# Side-chain replacements in a nanobody against a DjlA-domain protein

A helical surface that mixes charged and oily side chains poses an awkward problem: a binder must cover the oily parts while leaving each charge either water or a partner. Our target, a co-chaperone DjlA N-terminal domain-containing protein from Alteromonadaceae, has such a surface.

Target sequence: MRFTVFIQALDLGQCKDQIQRQALFDIALMFVMIDGIIEEQERTYMQGWLSNLEWSNETDKLDYYFAVEKKVMDAIAMKEVEDYLAHRAALLTDPWMKEQAMQLAEDISHADGNLDDSEKAALDFLLVKLIDKR

Starting nanobody: QVQLQESGGGLVQPGGSLRLSCAASGFTIREDLMNWVRQAPEKGLEWVSAITGIGGRTYYKDSVKGRFTVSRDNAKNTLYLQMNSLKPEDAAQYYCAKGNYRGGGRVLYRGQGTQVTVSS

The predicted pose of the binder on its target:
């Protein structure tokens, strides 16, 4: 929960659309970094995606990236990946945004060709977390 | 080629039990997210349960939690759904599905389904 408190502080004062855009980015960054090494293909994908994302936070996208990158690394090291993903997924209330998060996580996970066990477990967790269980 | 074949449906009284099976071929079920979904007549597809590939963790729709149990037998490449305390609202065509259950009730890989009927 330590990282969710920090990310909640970053979300304060943001409109609902911006909060969902931040949640998408945070989910994407976790999948980019989950195996511990950012590959050049993944970095290129993230740069292209980031350049096209609408952004209204006063913190620019690159500054936001660096702030979250270290928190993602800590969450992975502390085995808090599912807590991180559950928190960010809960901010996605728009069905279209949930679909984008699912597609984005799948695209990133398959970009380097092979899914290791930790990537597959995280992807399965996110996909099921976004399902409406009511 | 991915193939899924459901079986084990039938007619049961309220409070009864059924065990559904889903025989899979063309892929290894332990490596994939597997789902049970259902469709009642003239209704949309409804997600029921899932088991993850890695870790084998199970998830349930709220209305079936505590009554249904999803499991798999990796040696037989077969997925199961044990359904206990069946209610009339559980009556539906049941399908197993490989992979992501998408919004709007779409599934990419599923079998032809097996019918569960609960008499009132």
């Amino acid at each position: 929960m330590r990282f969710t408190v920090f990310i909640q502080a970053l979300d304060l004062g943001q409109c609902k659309d911006q909060i969902q855009r931040q949640a998408l980015f945070d989910i994407a960054l976790m999948f980019v970094m989950i195996d511990g090494i950012i590959e050049e293909q993944e970095r290129t994908y993230m740069q292209g995606w980031l350049s096209n994302l609408e952004w209204s936070n006063e913190t620019d996208k690159l500054d936001y990236y660096f702030a979250v990158e270290k928190k993602v690394m800590d969450a992975i090291a502390m085995k808090e990946v599912e807590d991180y993903l559950a928190h960010r997924a809960a901010l996605l209330t728009d069905p279209w945004m949930k679909e984008q998060a699912m597609q984005l996580a799948e695209d990133i996970s398959h970009a380097d060709g092979n899914l290791d066990d930790s990537e597959k477990a995280a992807l399965d967790f996110l996909l099921v977390k976004l399902i409406d269980k009511r | 080629q991915v193939q899924l074949q459901e079986s084990g449906g039938g007619l049961v009284q309220p409070g009864g039990s059924l065990r559904l099976s889903c025989a899979a071929s063309g892929f290894t079920i332990r490596e994939d997210l597997m789902n049970w979904v259902r469709q009642a007549p003239e209704k949309g597809l409804e997600w029921v349960s899932a088991i993850t590939g890695i870790g084998g963790r199970t998830y349930y729709k709220d209305s079936v939690k505590g009554r249904f149990t999803v499991s798999r037998d990796n040696a037989k490449n077969t997925l199961y759904l044990q359904m206990n305390s069946l209610k009339p609202e559980d009556a539906a065509q049941y399908y197993c599905a490989k992979g992501n259950y998408r919004g709007g009730g779409r599934v990419l890989y599923r079998g032809q389904g097996t019918q569960v009927t609960v008499s009132s």

All structures and binding effects here are computed, not measured. Residues are numbered sequentially along each chain, without an antibody scheme. Each mutant is built on the working design, the best so far, and replaces it only by outranking it.

## Y59W and N100R

The nanobody's Y59, in the CDR2 loop, rests on target V128 and K133. N100, in CDR3, hydrogen-bonds to target E106 and touches L127. What do tryptophan and arginine do here?

Result: Predicted affinity rises, and this becomes the working design. W59 adds contacts with target F125 and K129. R100 forms salt bridges with E99 and E106, hydrogen-bonds to Q103 and lies against M102 and L127, while the binder's R102 loses its bridge to E106. Arginine's long stem and positive tip seem suited to this patch, though either replacement could explain the gain.

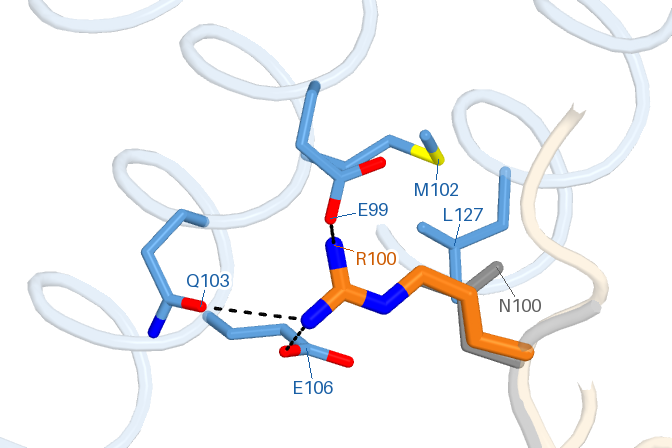
N100R, with the old side chain gray, the new one orange, and target E99, M102, Q103, E106 and L127 blue. Dashes in these pictures mark polar contacts in a single prediction; the text follows the consensus of the predictions, so the two can differ.

## L33I and I54Q

L33, in CDR1, sits against target L127 and V128, while CDR2's I54 touches K120. What if the first changes its branching and the second turns polar?

Result: The mutant is a far poorer predicted binder, with no reliable placement on the target. Either replacement may disturb nonpolar packing.

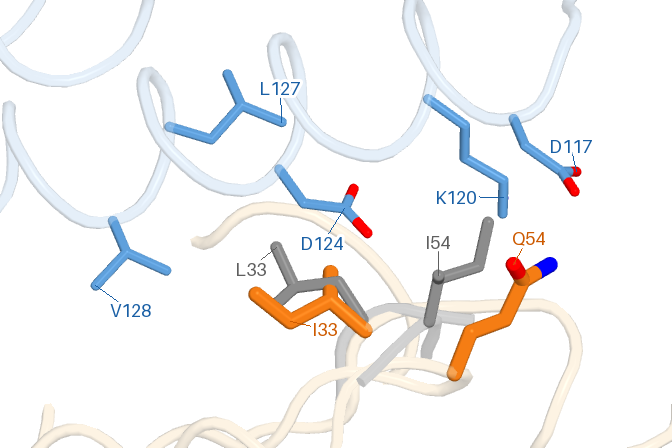
L33I and I54Q overlaid on the earlier pose, near target K120, L127 and V128.

## L33G

How does the binder fare when glycine removes the side chain covering target L127 and V128?

Result: Predicted affinity falls sharply, and no clear binding arrangement emerges. Burying leucine against this hydrophobic pair probably helps anchor the nanobody.

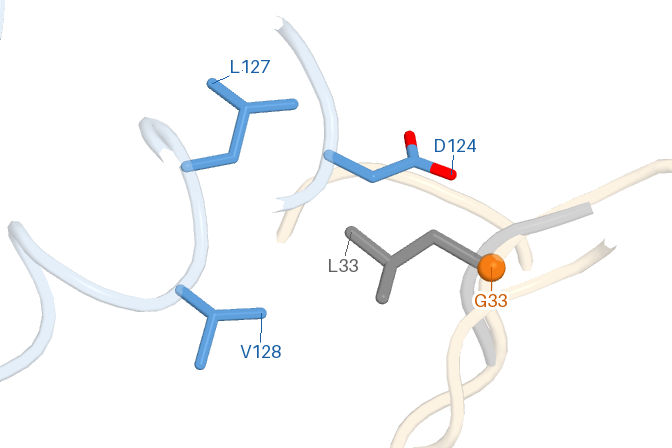
L33G overlaid on the earlier pose, beside target D124, L127 and V128.

## I54L and R100S

I54 touches target K120, and R100 bridges to target E99 and E106. What follows when they become leucine and serine?

Result: The pair is computed to be strongly unfavorable, leaving the complex uncertain. Short, neutral serine cannot reproduce arginine's salt bridges, although I54L may contribute too.

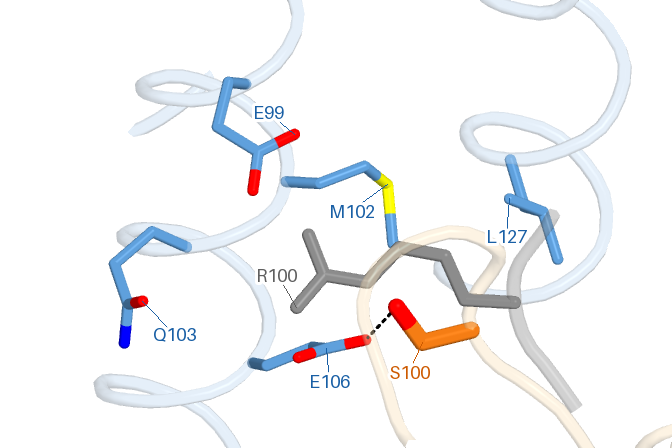
R100S with target E99, M102, Q103, E106 and L127.

## D32N and T52N

CDR1's D32 has no stable partner in the working design, while CDR2's T52 lies against target D124. What happens with asparagine at both?

Result: This mutant comes out far behind in the prediction and has no dependable pose. Asparagine may fit poorly in threonine's space, or the charge lost at 32 may matter.

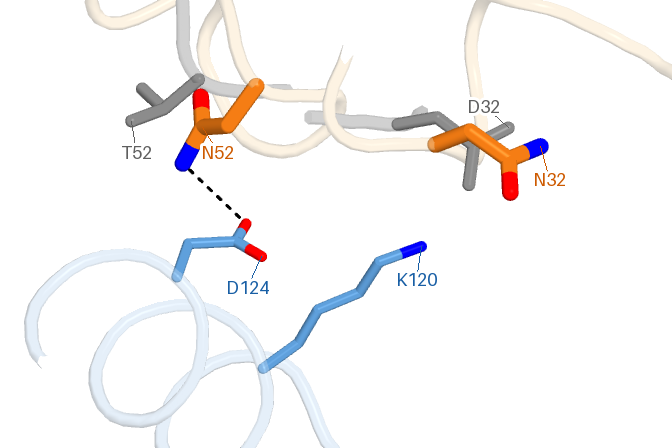
T52N and D32N with target K120 and D124.

## G55D

G55, in CDR2, makes no lasting contact with the target. What does an aspartate do there?

Result: The replacement is predicted to be helpful and joins the working design. D55 sits near target E82, a like charge, so the contacts do not explain the gain.

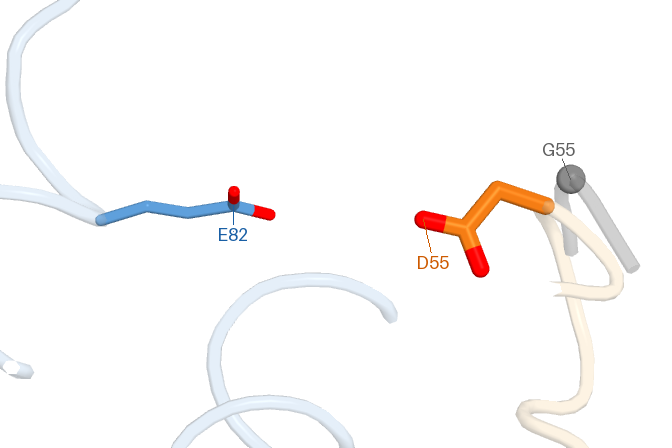
G55D with target E82.

## T52R

The binder's T52 rests against the target's acidic D124. How does a positively charged arginine compare?

Result: It is predicted to be very harmful, and the nanobody cannot be placed with confidence. As with asparagine, the likely issue is fit: this spot may need threonine's compact shape.

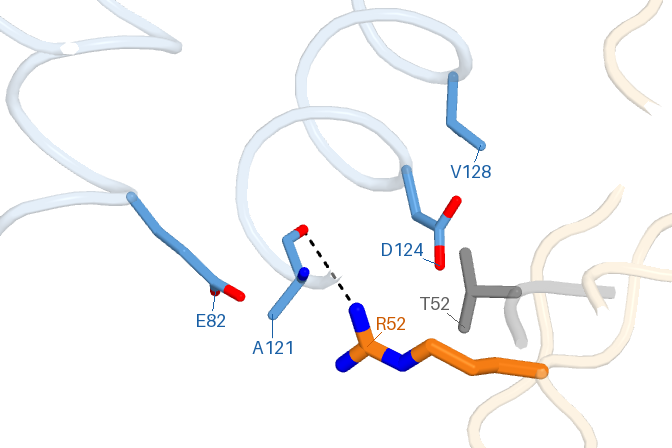
T52R with target E82, A121, D124 and V128.

## N35M and W59V

CDR1's N35 grazes target I131, and W59 spreads across target F125, V128, K129 and K133. What comes of methionine and valine in their places?

Result: Predicted affinity drops steeply. M35 finds no steady partner, and V59 keeps only K133. The binder's L33 and R100 gain contacts around target D124, but L33 loses V128 and I54 loses D117 and K120. Removing the aromatic ring may let the interface slip, though N35M could share responsibility.

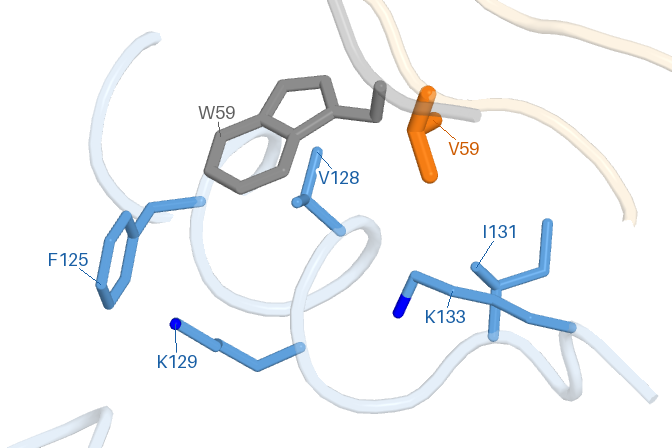
W59V with target F125, V128, K129, I131 and K133.

## R57Y and R106N

CDR2's R57 forms a salt bridge with target E82, whereas CDR3's R106 has no consistent contact. What if they become tyrosine and asparagine?

Result: The prediction puts this mutant far behind, without a trustworthy pose. Losing the E82 bridge is a plausible cause, but both replacements remove positive charge.

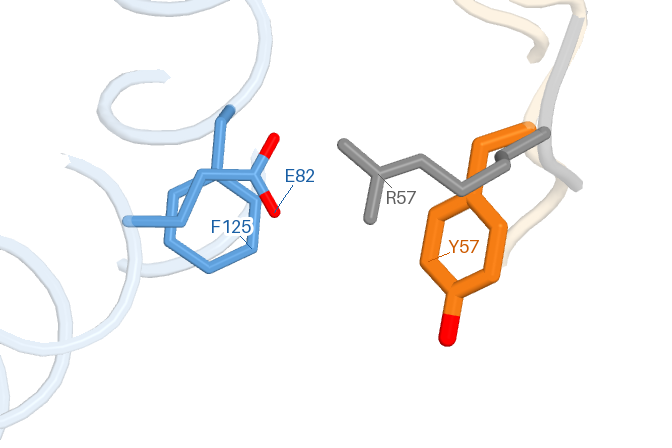
R57Y overlaid on the earlier pose, near target E82 and F125.

## L33K and R100H

L33 covers target L127 and V128, while R100 engages target M102, Q103, E106 and L127. How do lysine and histidine fare?

Result: Together they are computed to be highly unfavorable, and the binding geometry is unresolved. Lysine would put charge on an oily patch, and histidine is shorter than arginine and mostly neutral.

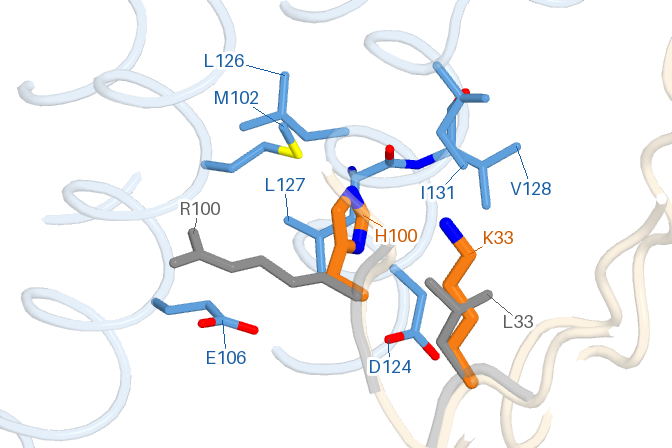
R100H and L33K overlaid on the earlier pose, near target M102, E106, L127 and V128.

## W59Y and R102G

W59 contacts target F125, V128, K129 and K133, and CDR3's R102 pairs with target E99. What happens when tyrosine returns and R102 becomes glycine?

Result: The mutant is a better predicted binder, and both replacements carry forward. Y59 keeps V128 and K133, while G102 only brushes E99 and M102. The reduced contact offers no direct explanation. Glycine might relax the loop or ease repulsion near R100, but its effect is not isolated.

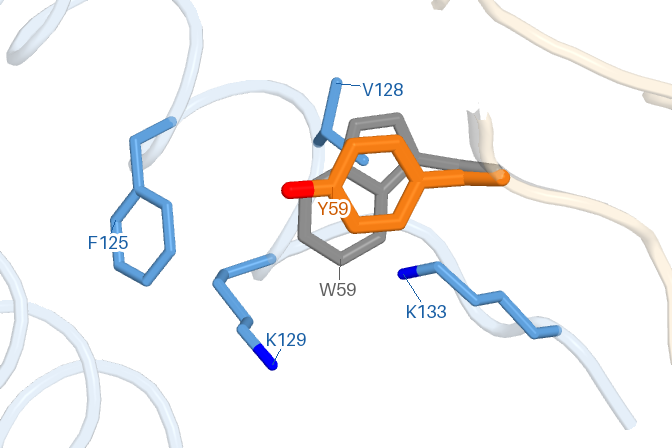
W59Y with target F125, V128, K129 and K133.

## I54Y and R57F

I54 now leans on target D117, and R57 still pairs with target E82. What do two aromatic rings do in CDR2?

Result: A large fall in predicted affinity follows, with no convincing pose. Phenylalanine cannot form a salt bridge, and tyrosine may crowd position 54.

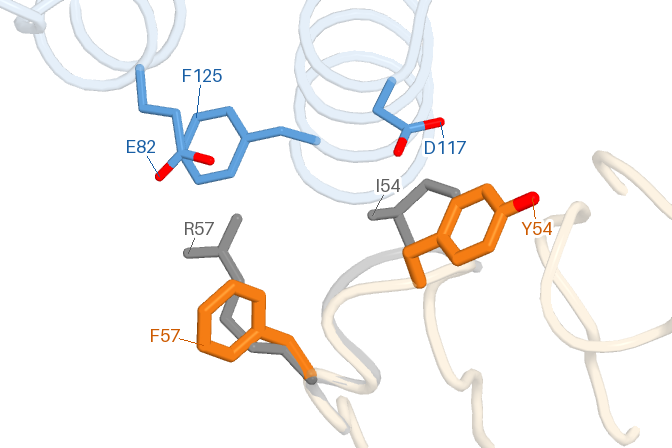
I54Y and R57F overlaid on the earlier pose, near target E82, D117 and F125.

## R57Y

What if the only replacement is tyrosine for the arginine paired with target E82?

Result: On its own, R57Y is predicted to be very harmful. Y57 scarcely reaches E82, and the binder's D62 no longer rests on target R134. This suggests that the salt bridge is an important anchor.

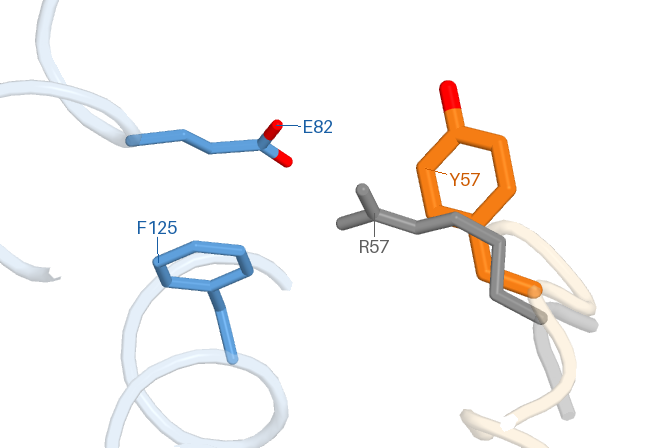
R57Y with target E82 and F125.

## L33R and T52S

L33 meets target L127 and V128, and T52 meets target D124. What is the effect of arginine and serine, respectively?

Result: The mutant trails far behind in the prediction and lacks a well-defined pose. Charge on the hydrophobic patch is a likely cost, as may be the loss of threonine's methyl group.

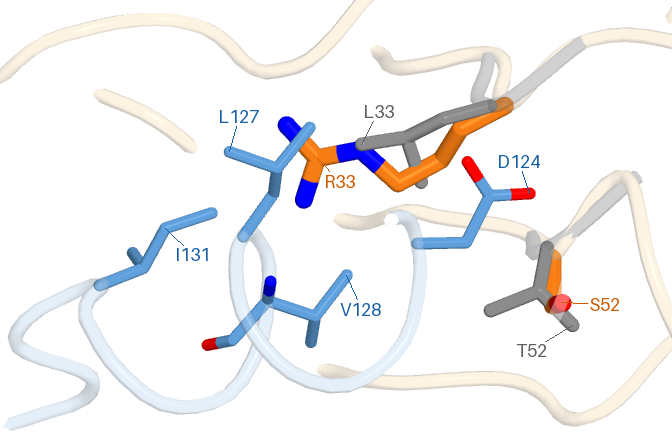
L33R and T52S overlaid on the earlier pose, near target D124, L127 and V128.

## G53N and R57Y

The backbone of CDR2's G53 hydrogen-bonds to target D124, while R57 bridges to E82. How does asparagine at 53 combine with tyrosine at 57?

Result: The combination is computed to be very unfavorable, with no credible placement. R57Y alone already carries a large predicted penalty, so this says little about G53N.

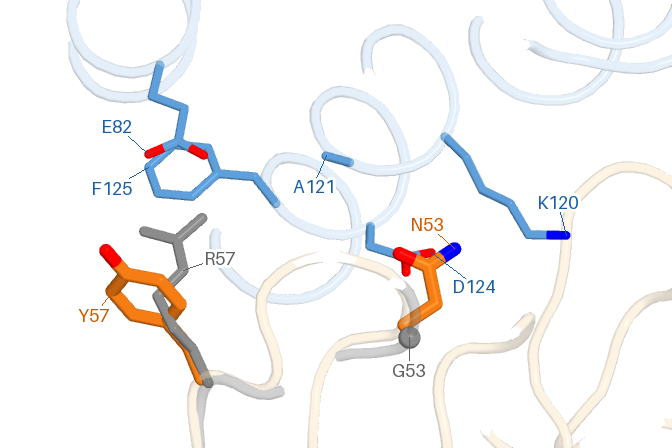
R57Y and G53N overlaid on the earlier pose, near target E82, K120 and D124.

## R100Y

R100 pairs with target E99 and E106, hydrogen-bonds to Q103 and lies along M102 and L127. How does tyrosine compare?

Result: Predicted affinity falls. Y100 settles against target I131 instead, and the binder's Y101 loses its own contact there. A neutral ring apparently cannot stand in for arginine's charged network.

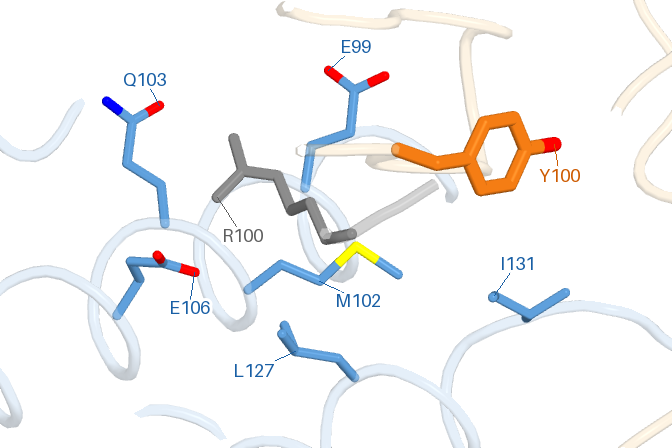
R100Y with target E99, M102, Q103, E106, L127 and I131.

## I54V and R57S

I54 touches target D117, and R57 reaches target E82. What if both are shortened, to valine and serine?

Result: This is a much poorer predicted binder, and its pose is uncertain. The missing salt bridge would fit every other replacement at 57, while valine's share is unknown.

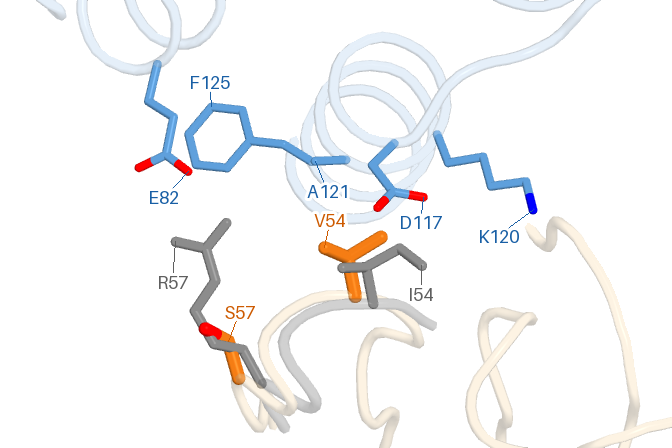
I54V and R57S with target E82, D117, K120, A121 and F125.

## What the predictions favor

The best design overall carries G55D, N100R and R102G, and comes out far ahead of the start in the prediction.

Final sequence: QVQLQESGGGLVQPGGSLRLSCAASGFTIREDLMNWVRQAPEKGLEWVSAITGIDGRTYYKDSVKGRFTVSRDNAKNTLYLQMNSLKPEDAAQYYCAKGRYGGGGRVLYRGQGTQVTVSS

In its confidently modelled complex, the binder's R106 and the backbone of G103 also engage target E99.

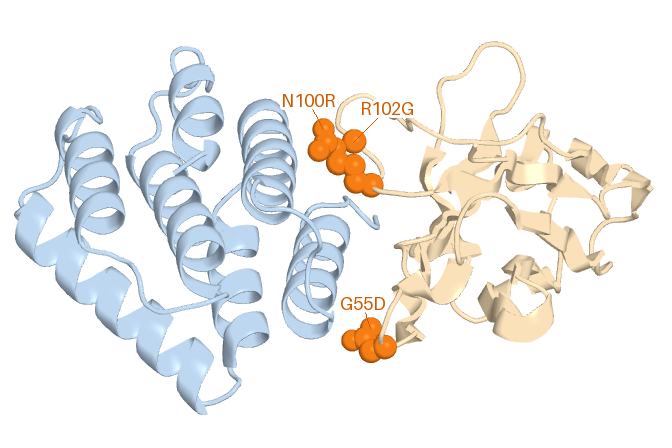
The final complex, with the target pale blue, the binder pale orange and side chains that differ from the start as orange spheres.

The predictions favor a hydrophobic center flanked by long, positive side chains. On the binder, that means leucine at 33 over target L127 and V128, arginine at 57 for E82, and arginine at 100 for E99 and E106. Compact T52 and the G53 backbone meet target D124. An aromatic ring at 59 appears to suit V128 and K133, while binder W47 and Y101 cover I131. Isoleucine is the cautious choice at 54, where no replacement is tested alone.

They argue against stripping or charging position 33, enlarging 52, or giving up the arginines at 57 and 100. A nearby acid is not reason enough to add a positive charge: this target appears to reward arginine where it has room to reach its partner.